Scientist: The target is the MmcQ protein of Pediococcus acidilactici, and the starting design is a 66-residue minibinder.

Target: MAGEFAGKVRETYVALLKSIADQCFTFDNHAHVGQKWIVPANPKYFDVDQAFRENSTIIWKQTSNIKVNDLVYLYVTSPISAIRYKCLAVEVNIPQNYRDANIKMNKAMRIHLIRQYDKTQFALPVLKQYGVTTVRGPRHMPEQLAHYMQVRENDDDE

Starting design: MSDKERNYKNIVDRGFAKFEREVKELVKEYFKSKKEQERVWAEQKPIIAELKREYMRFVMRIARAQ

Computed backbone of the complex, before any changes:
């Protein structure tokens, strides 16, 4: 039966989800979206690079009031210390470990990868110019930083 | 239903139809007898249907939010 068959079916399903997500979650660079967030990602605890190599949409811990259609910029902490991923929040407030009503529930969100950035393009020195000196938890993206990043994305796509 | 919702639904419908065909081909590739292929497919089909229902709900939620 074969672990090979099950593995192949799973690979095929992952490819399906990537294809649907890429077709459905097309992001218009000029479209108005919800709020914009910077969210930390600690490479010591989770290999986000590998996760996004395998899937365009992943589950992420949610500790703030992020809503569907918000943008989530993942800041990968030391030693990278840079915003590496621009994501769209596509599902929010997903219960985690909801088997004991007395345990406070961690919640999750589902985020879809819009764009991967080079390690050096939006590193901490750049972020500091816009008043982002630390990213220790989710925080709002400053509007001027978001604008600067969008201009650079547009320039790169030309 | 909005144009975006209609478009997303069509993308999901077409995608899962293709996935179903691909799983059928994998069943033929990995199992030799017709009896075994029929048994395995009977197990896969309801799983695929459930996956489609859940993913359609998810995608339609996004379409409505955009």

How does it sit?

Colleague: Its two helices lie along a largely helical stretch of the target. On the first, Y8, I11, F16, F19, L26 and Y30 cover a strip running from target F25 back to F5. On the second, L51, Y55, F58 and I62 meet target Y13, L17, I20, F25 and V90. Every structure and binding outcome here is computed, not measured.

Scientist: What happens in a mutant with F19G, E22K, V27L and I62N?

Colleague: Predicted binding is much weaker, and no reliable pose emerges. Glycine removes the ring that lay against target T12, Y13 and L16, while asparagine brings a polar group to where I62 met target F25 and V90. Either could cost hydrophobic contact, though the substitutions cannot be judged separately.

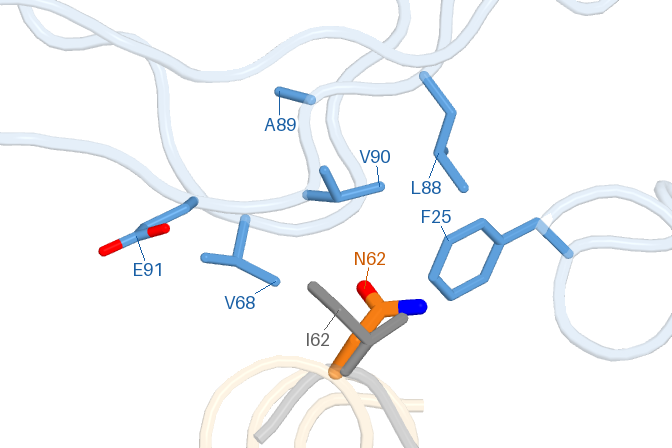
I62N overlaid on the parent's pose near target F25 and V90, with the old side chain gray, the new one orange and target residues blue. These views use one predicted model apiece and draw its polar contacts as dashes; the text goes by what most predictions agree on, which may be fewer bonds.

Scientist: And Y8R, F16M and L51N?

Colleague: Predicted affinity falls sharply, with the binder's placement uncertain. In the parent, Y8 hydrogen-bonds to the backbone of target C24 and leans on F25, while binder F16 and L51 both touch target Y13. Losing two rings and a leucine plausibly strips too much nonpolar surface.

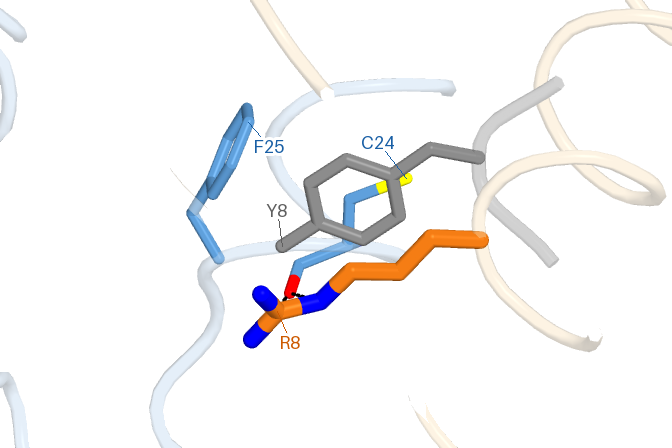
Y8R beside target C24 and F25.

Scientist: What about F19D, F58W and V59E?

Colleague: The predicted effect is strongly negative, and the complex cannot be modelled with confidence. Acids replace the F19 ring and V59, which grazed target I20, C24 and F25, and burying charge is costly. Tryptophan also needs more room than F58 did beside target F25 and V90.

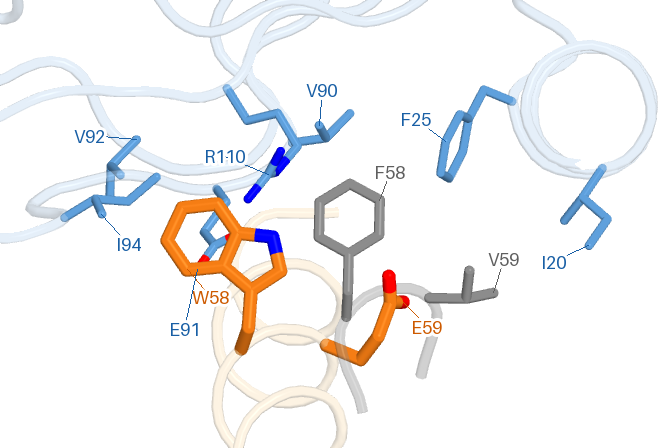
F58W and V59E overlaid on the parent's pose near target I20, F25, V90 and R110.

Scientist: How does the mutant with F31V, Q44L and R61Y fare?

Colleague: Predicted affinity is lower. Valine loses the contacts F31 made with target M1 and F5, leucine still touches F5, and Y61 finds no lasting partner. The binder shifts, gaining a salt bridge to target D28, but its V40 leaves target F5. Thinner cover over that ring may contribute.

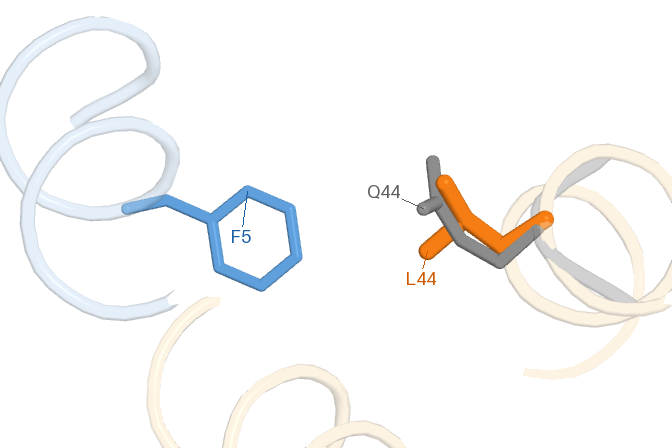
Q44L beside target F5, with the old binder overlaid on the new pose.

Scientist: Suppose the substitutions are G15S, F19Y, K34E and F58R.

Colleague: That is predicted to be very damaging. S15 reaches target I20, Y19 keeps the old ring's partners, and E34 stays off the interface. R58 trades target F25 and V90 for a salt bridge with target D70, close to the like-charged K67. As the binder moves, its I11 loses target I20, so the new ion pair apparently fails to repay the lost hydrophobic contact.

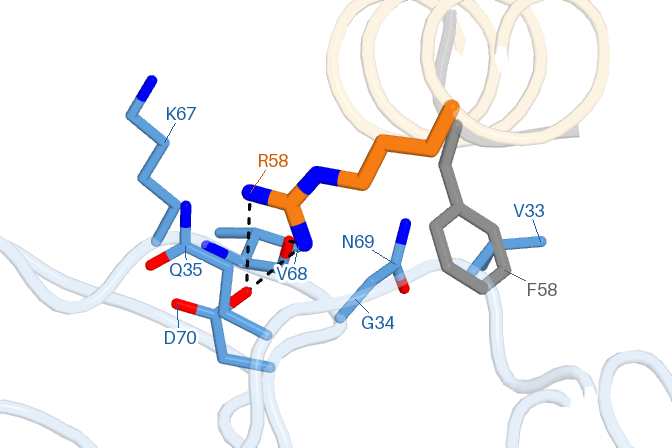
F58R near target V33, K67 and D70, with the old binder overlaid on the new pose.

Scientist: What do K4R, N7V, E22Q and E25G do?

Colleague: Predicted affinity rises, and this mutant becomes the parent. Positions 4 and 7 had no steady partners. Now R4 forms a salt bridge with target D28, and V7 settles against target F27 and I114. Q22 still touches target T12, and G25 makes no contact. In the shifted pose, binder D3 pairs with target K86 and R115, although Y8 loses its bond to target C24. Engaging the start of the first helix is a likely source of the gain.

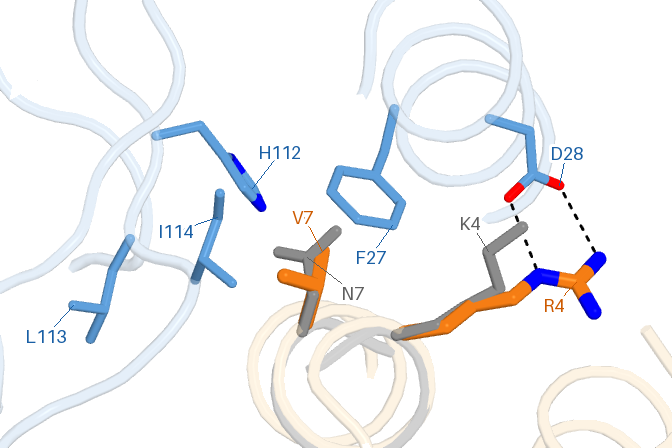
N7V and K4R near target F27, D28 and I114, with the old binder overlaid on the new pose.

Scientist: From that parent, what about Y30H, K32S and L51Q?

Colleague: They are predicted to be tolerated, with about the same affinity, so the parent stays. Histidine keeps a ring against target E4, F5 and K8, glutamine still reaches target Y13, and position 32 remains off the interface. Binder D3 loses its salt bridges as the pose moves, which suggests they are dispensable.

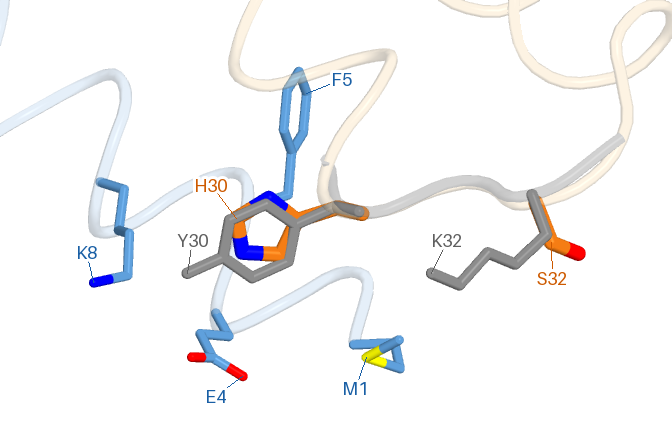
Y30H and K32S with target E4, F5 and K8, the old binder overlaid on the new pose.

Scientist: And M1F, R4K, Y8N and I11F?

Colleague: Predicted binding is far weaker, without a dependable pose. Asparagine is much shorter than Y8, which reached target C24 and D28. Phenylalanine may crowd the space I11 filled among target I20, Q23 and C24. The parent's links from M1 to target D157 and from R4 to target D28 could suffer too.

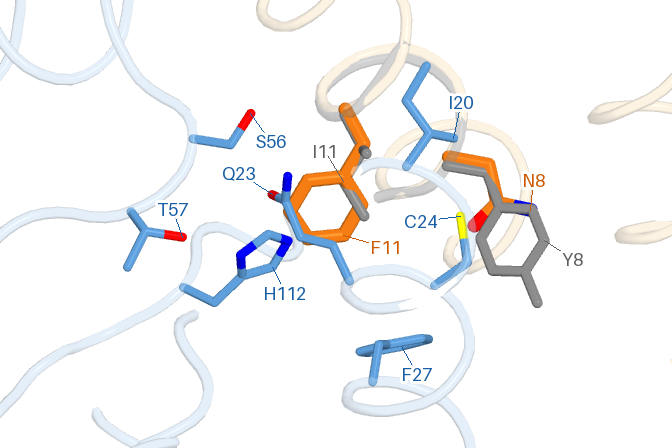
I11F and Y8N overlaid on the parent's pose near target I20, Q23 and C24.

Scientist: How about V12E, R14L and F16H?

Colleague: The predicted effect is negative. Leucine cannot make the hydrogen bonds R14 gave to the backbone of target F52 and R53. H16 hydrogen-bonds to target Y13 but loses target I20, perhaps a poor exchange on so nonpolar a patch. Position 12 only brushes I20 either way.

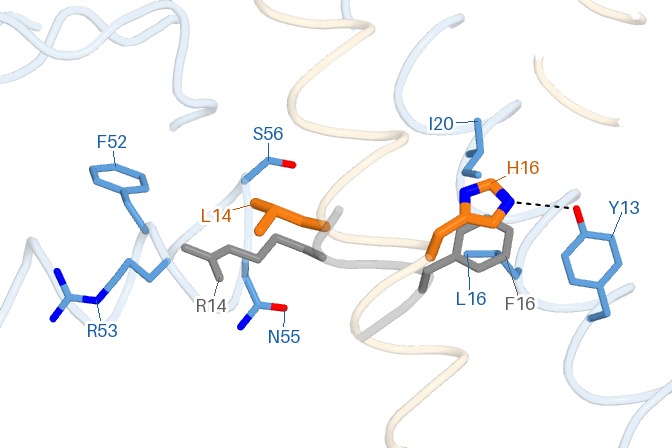
R14L and F16H near target Y13, L16, I20, F52 and R53.

Scientist: What comes of V7R, Q22E, E54D and Y55T?

Colleague: Predicted affinity falls. Arginine touches target H112 in place of F27 and I114, and threonine hardly reaches target L17 and I20, which Y55 covered. E22 keeps target T12, and D54 has no partner. The pose shifts, and the lost nonpolar contacts seem the likeliest cause.

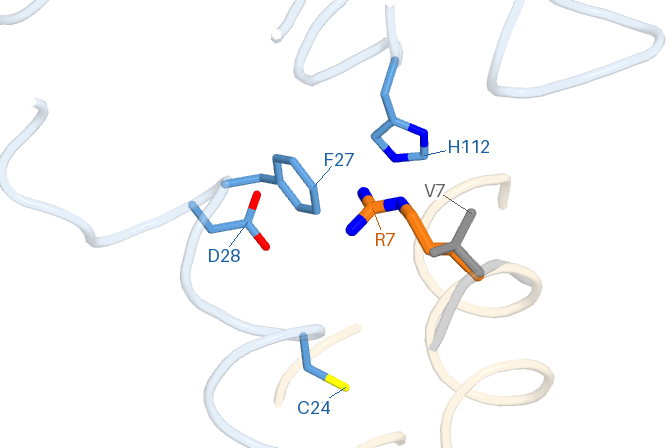
V7R near target F27 and H112, with the old binder overlaid on the new pose.

Scientist: And a mutant with R4L, R14K and V23T?

Colleague: Predicted binding is stronger, making this the new parent. L4 exchanges the salt bridge to target D28 for contact with target N29. K14 gives up arginine's backbone bonds but lies along target R53 through S56, and T23 only skims target V9. Meanwhile, binder V7 moves from target F27 to L88, and binder Y8 regains target F25 and its bond to C24. Better seating may explain the gain, but no single substitution can take the credit.

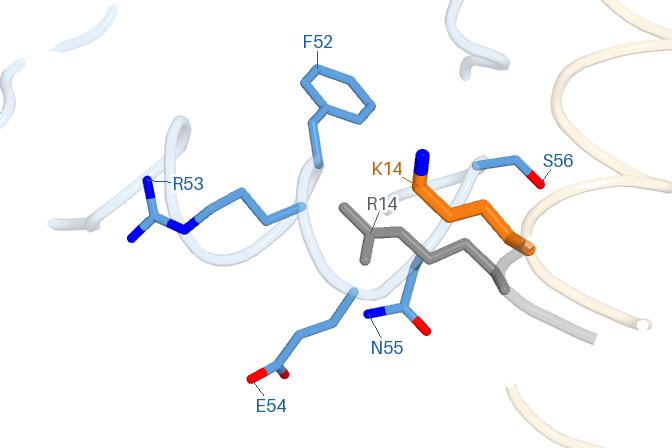
R14K beside target R53, E54, N55 and S56.

Scientist: Starting there, what do R6E, I11V, K14R and L26Y do?

Colleague: Predicted affinity is much lower. E6 loses the salt bridge R6 made with target D157, along with contact to target I114 and R115. The smaller V11 no longer reaches target H112, and R14 now finds no steady partner. Y26 hydrogen-bonds to target T12 but leaves V9. Binder N10 also loses its bonds to the backbone of target L113 and I114, suggesting that this end has loosened.

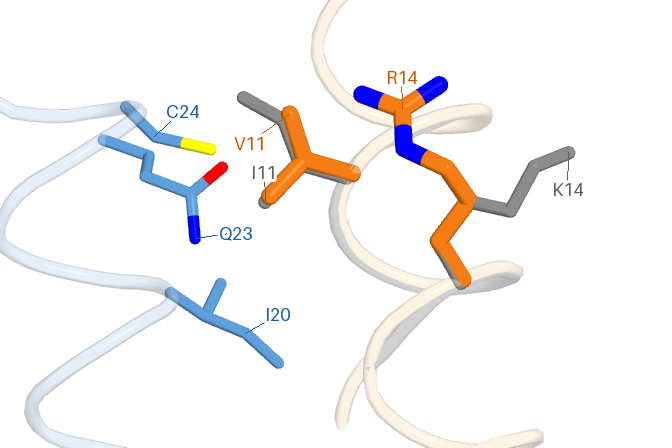
I11V and K14R with target I20, Q23 and C24, the old binder overlaid on the new pose.

Scientist: What about F16M, F31M and L51V?

Colleague: They are predicted to be highly damaging. M31 and V51 keep target F5 and Y13 respectively, but M16 holds only target L16, letting go of Y13 and I20. A flexible chain probably fills that space less well than a flat ring.

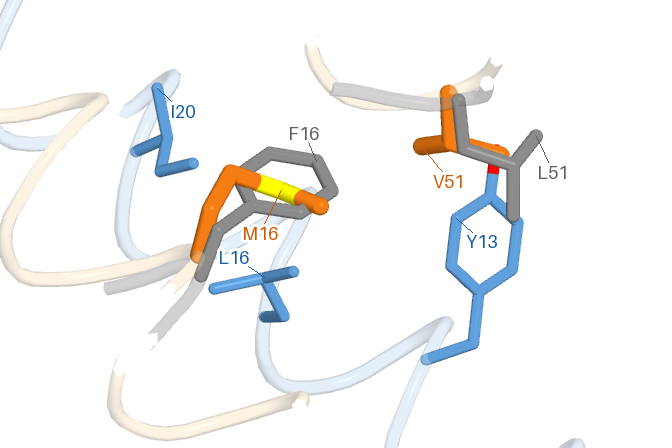
F16M and L51V near target Y13, L16 and I20.

Scientist: And I11E, K14E and Q22V?

Colleague: Predicted affinity drops steeply. E11 loses target I20 and brings charge to a partly nonpolar site. E14 keeps only a hydrogen bond to target S56, possibly because nearby target E54 repels it. V22 still touches target T12.

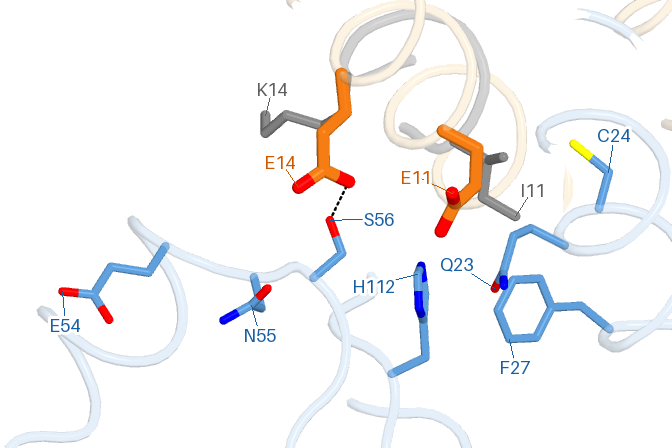
I11E and K14E near target Q23, C24, E54, S56 and H112.

Scientist: How do R6T, F16Y, L26E and Y30E fare?

Colleague: The predicted effect is severely negative, and no trustworthy pose is found. Threonine cannot replace the salt bridge from R6 to target D157, and tyrosine adds a hydroxyl near target L16 and I20. The glutamates replace side chains that covered target F5, one of them beside the acidic target E4. Any of these could contribute.

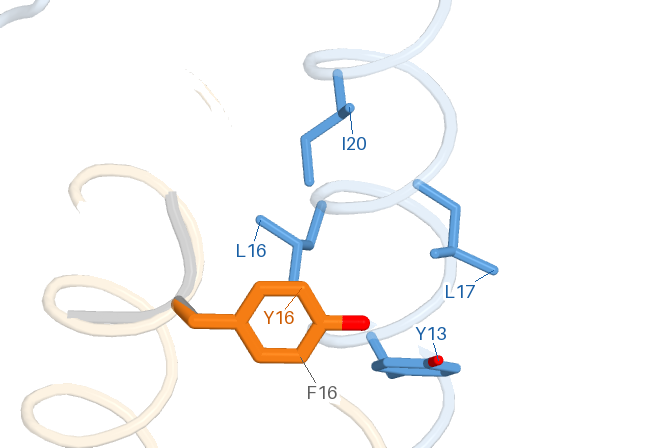
F16Y overlaid on the parent's pose near target Y13, L16 and I20.

Scientist: What happens with N10Y, I11E and Y30L?

Colleague: Predicted binding is far weaker. Y10 touches target V90 and H112 but forfeits the amide's bonds to the backbone of target L113 and I114. E11 again misses target I20, L30 loses target K8, and binder Y8 slips from target F25. Extra contacts from binder D3 and L4 apparently cannot compensate.

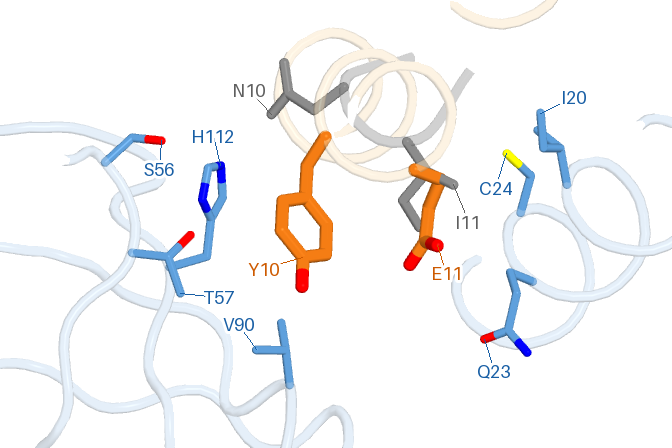
I11E and N10Y near target I20, Q23, C24, V90 and H112.

Scientist: Which design comes out best overall?

Colleague: The last parent, carrying K4L, N7V, R14K, E22Q, V23T and E25G relative to the start. Its predicted affinity is much higher than the starting design's, and its interface is modelled with confidence.

Final design: MSDLERVYKNIVDKGFAKFERQTKGLVKEYFKSKKEQERVWAEQKPIIAELKREYMRFVMRIARAQ

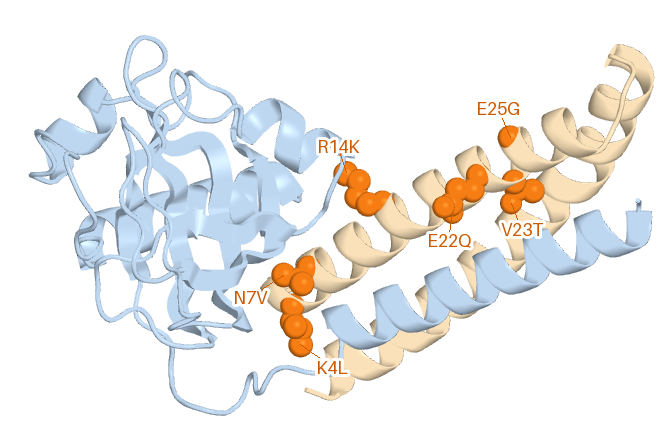
The whole final complex, with the target pale blue, the binder pale orange and side chains that differ from the start as orange spheres.

Scientist: So what does this target want from a binder?

Colleague: The predictions favor continuous hydrophobic cover from target F5 to F25, though substitutions came in groups, so individual preferences are inferred. That means phenylalanine at binder positions 16 and 19, isoleucine at 11, rings at 8, 30, 31, 55 and 58, and aliphatic side chains at 26 and 62.

They also favor a small nonpolar V7 against target L88 and I114, with polar partners around it: N10 for the backbone of target L113 and I114, R6 for target D157, and K14 along target R53 through S56. Histidine at binder position 30 and glutamine at 51 appear acceptable. Avoid acids at 11, 19 and 26, shrinking the central rings, and trading nonpolar contact for an isolated hydrogen bond or salt bridge.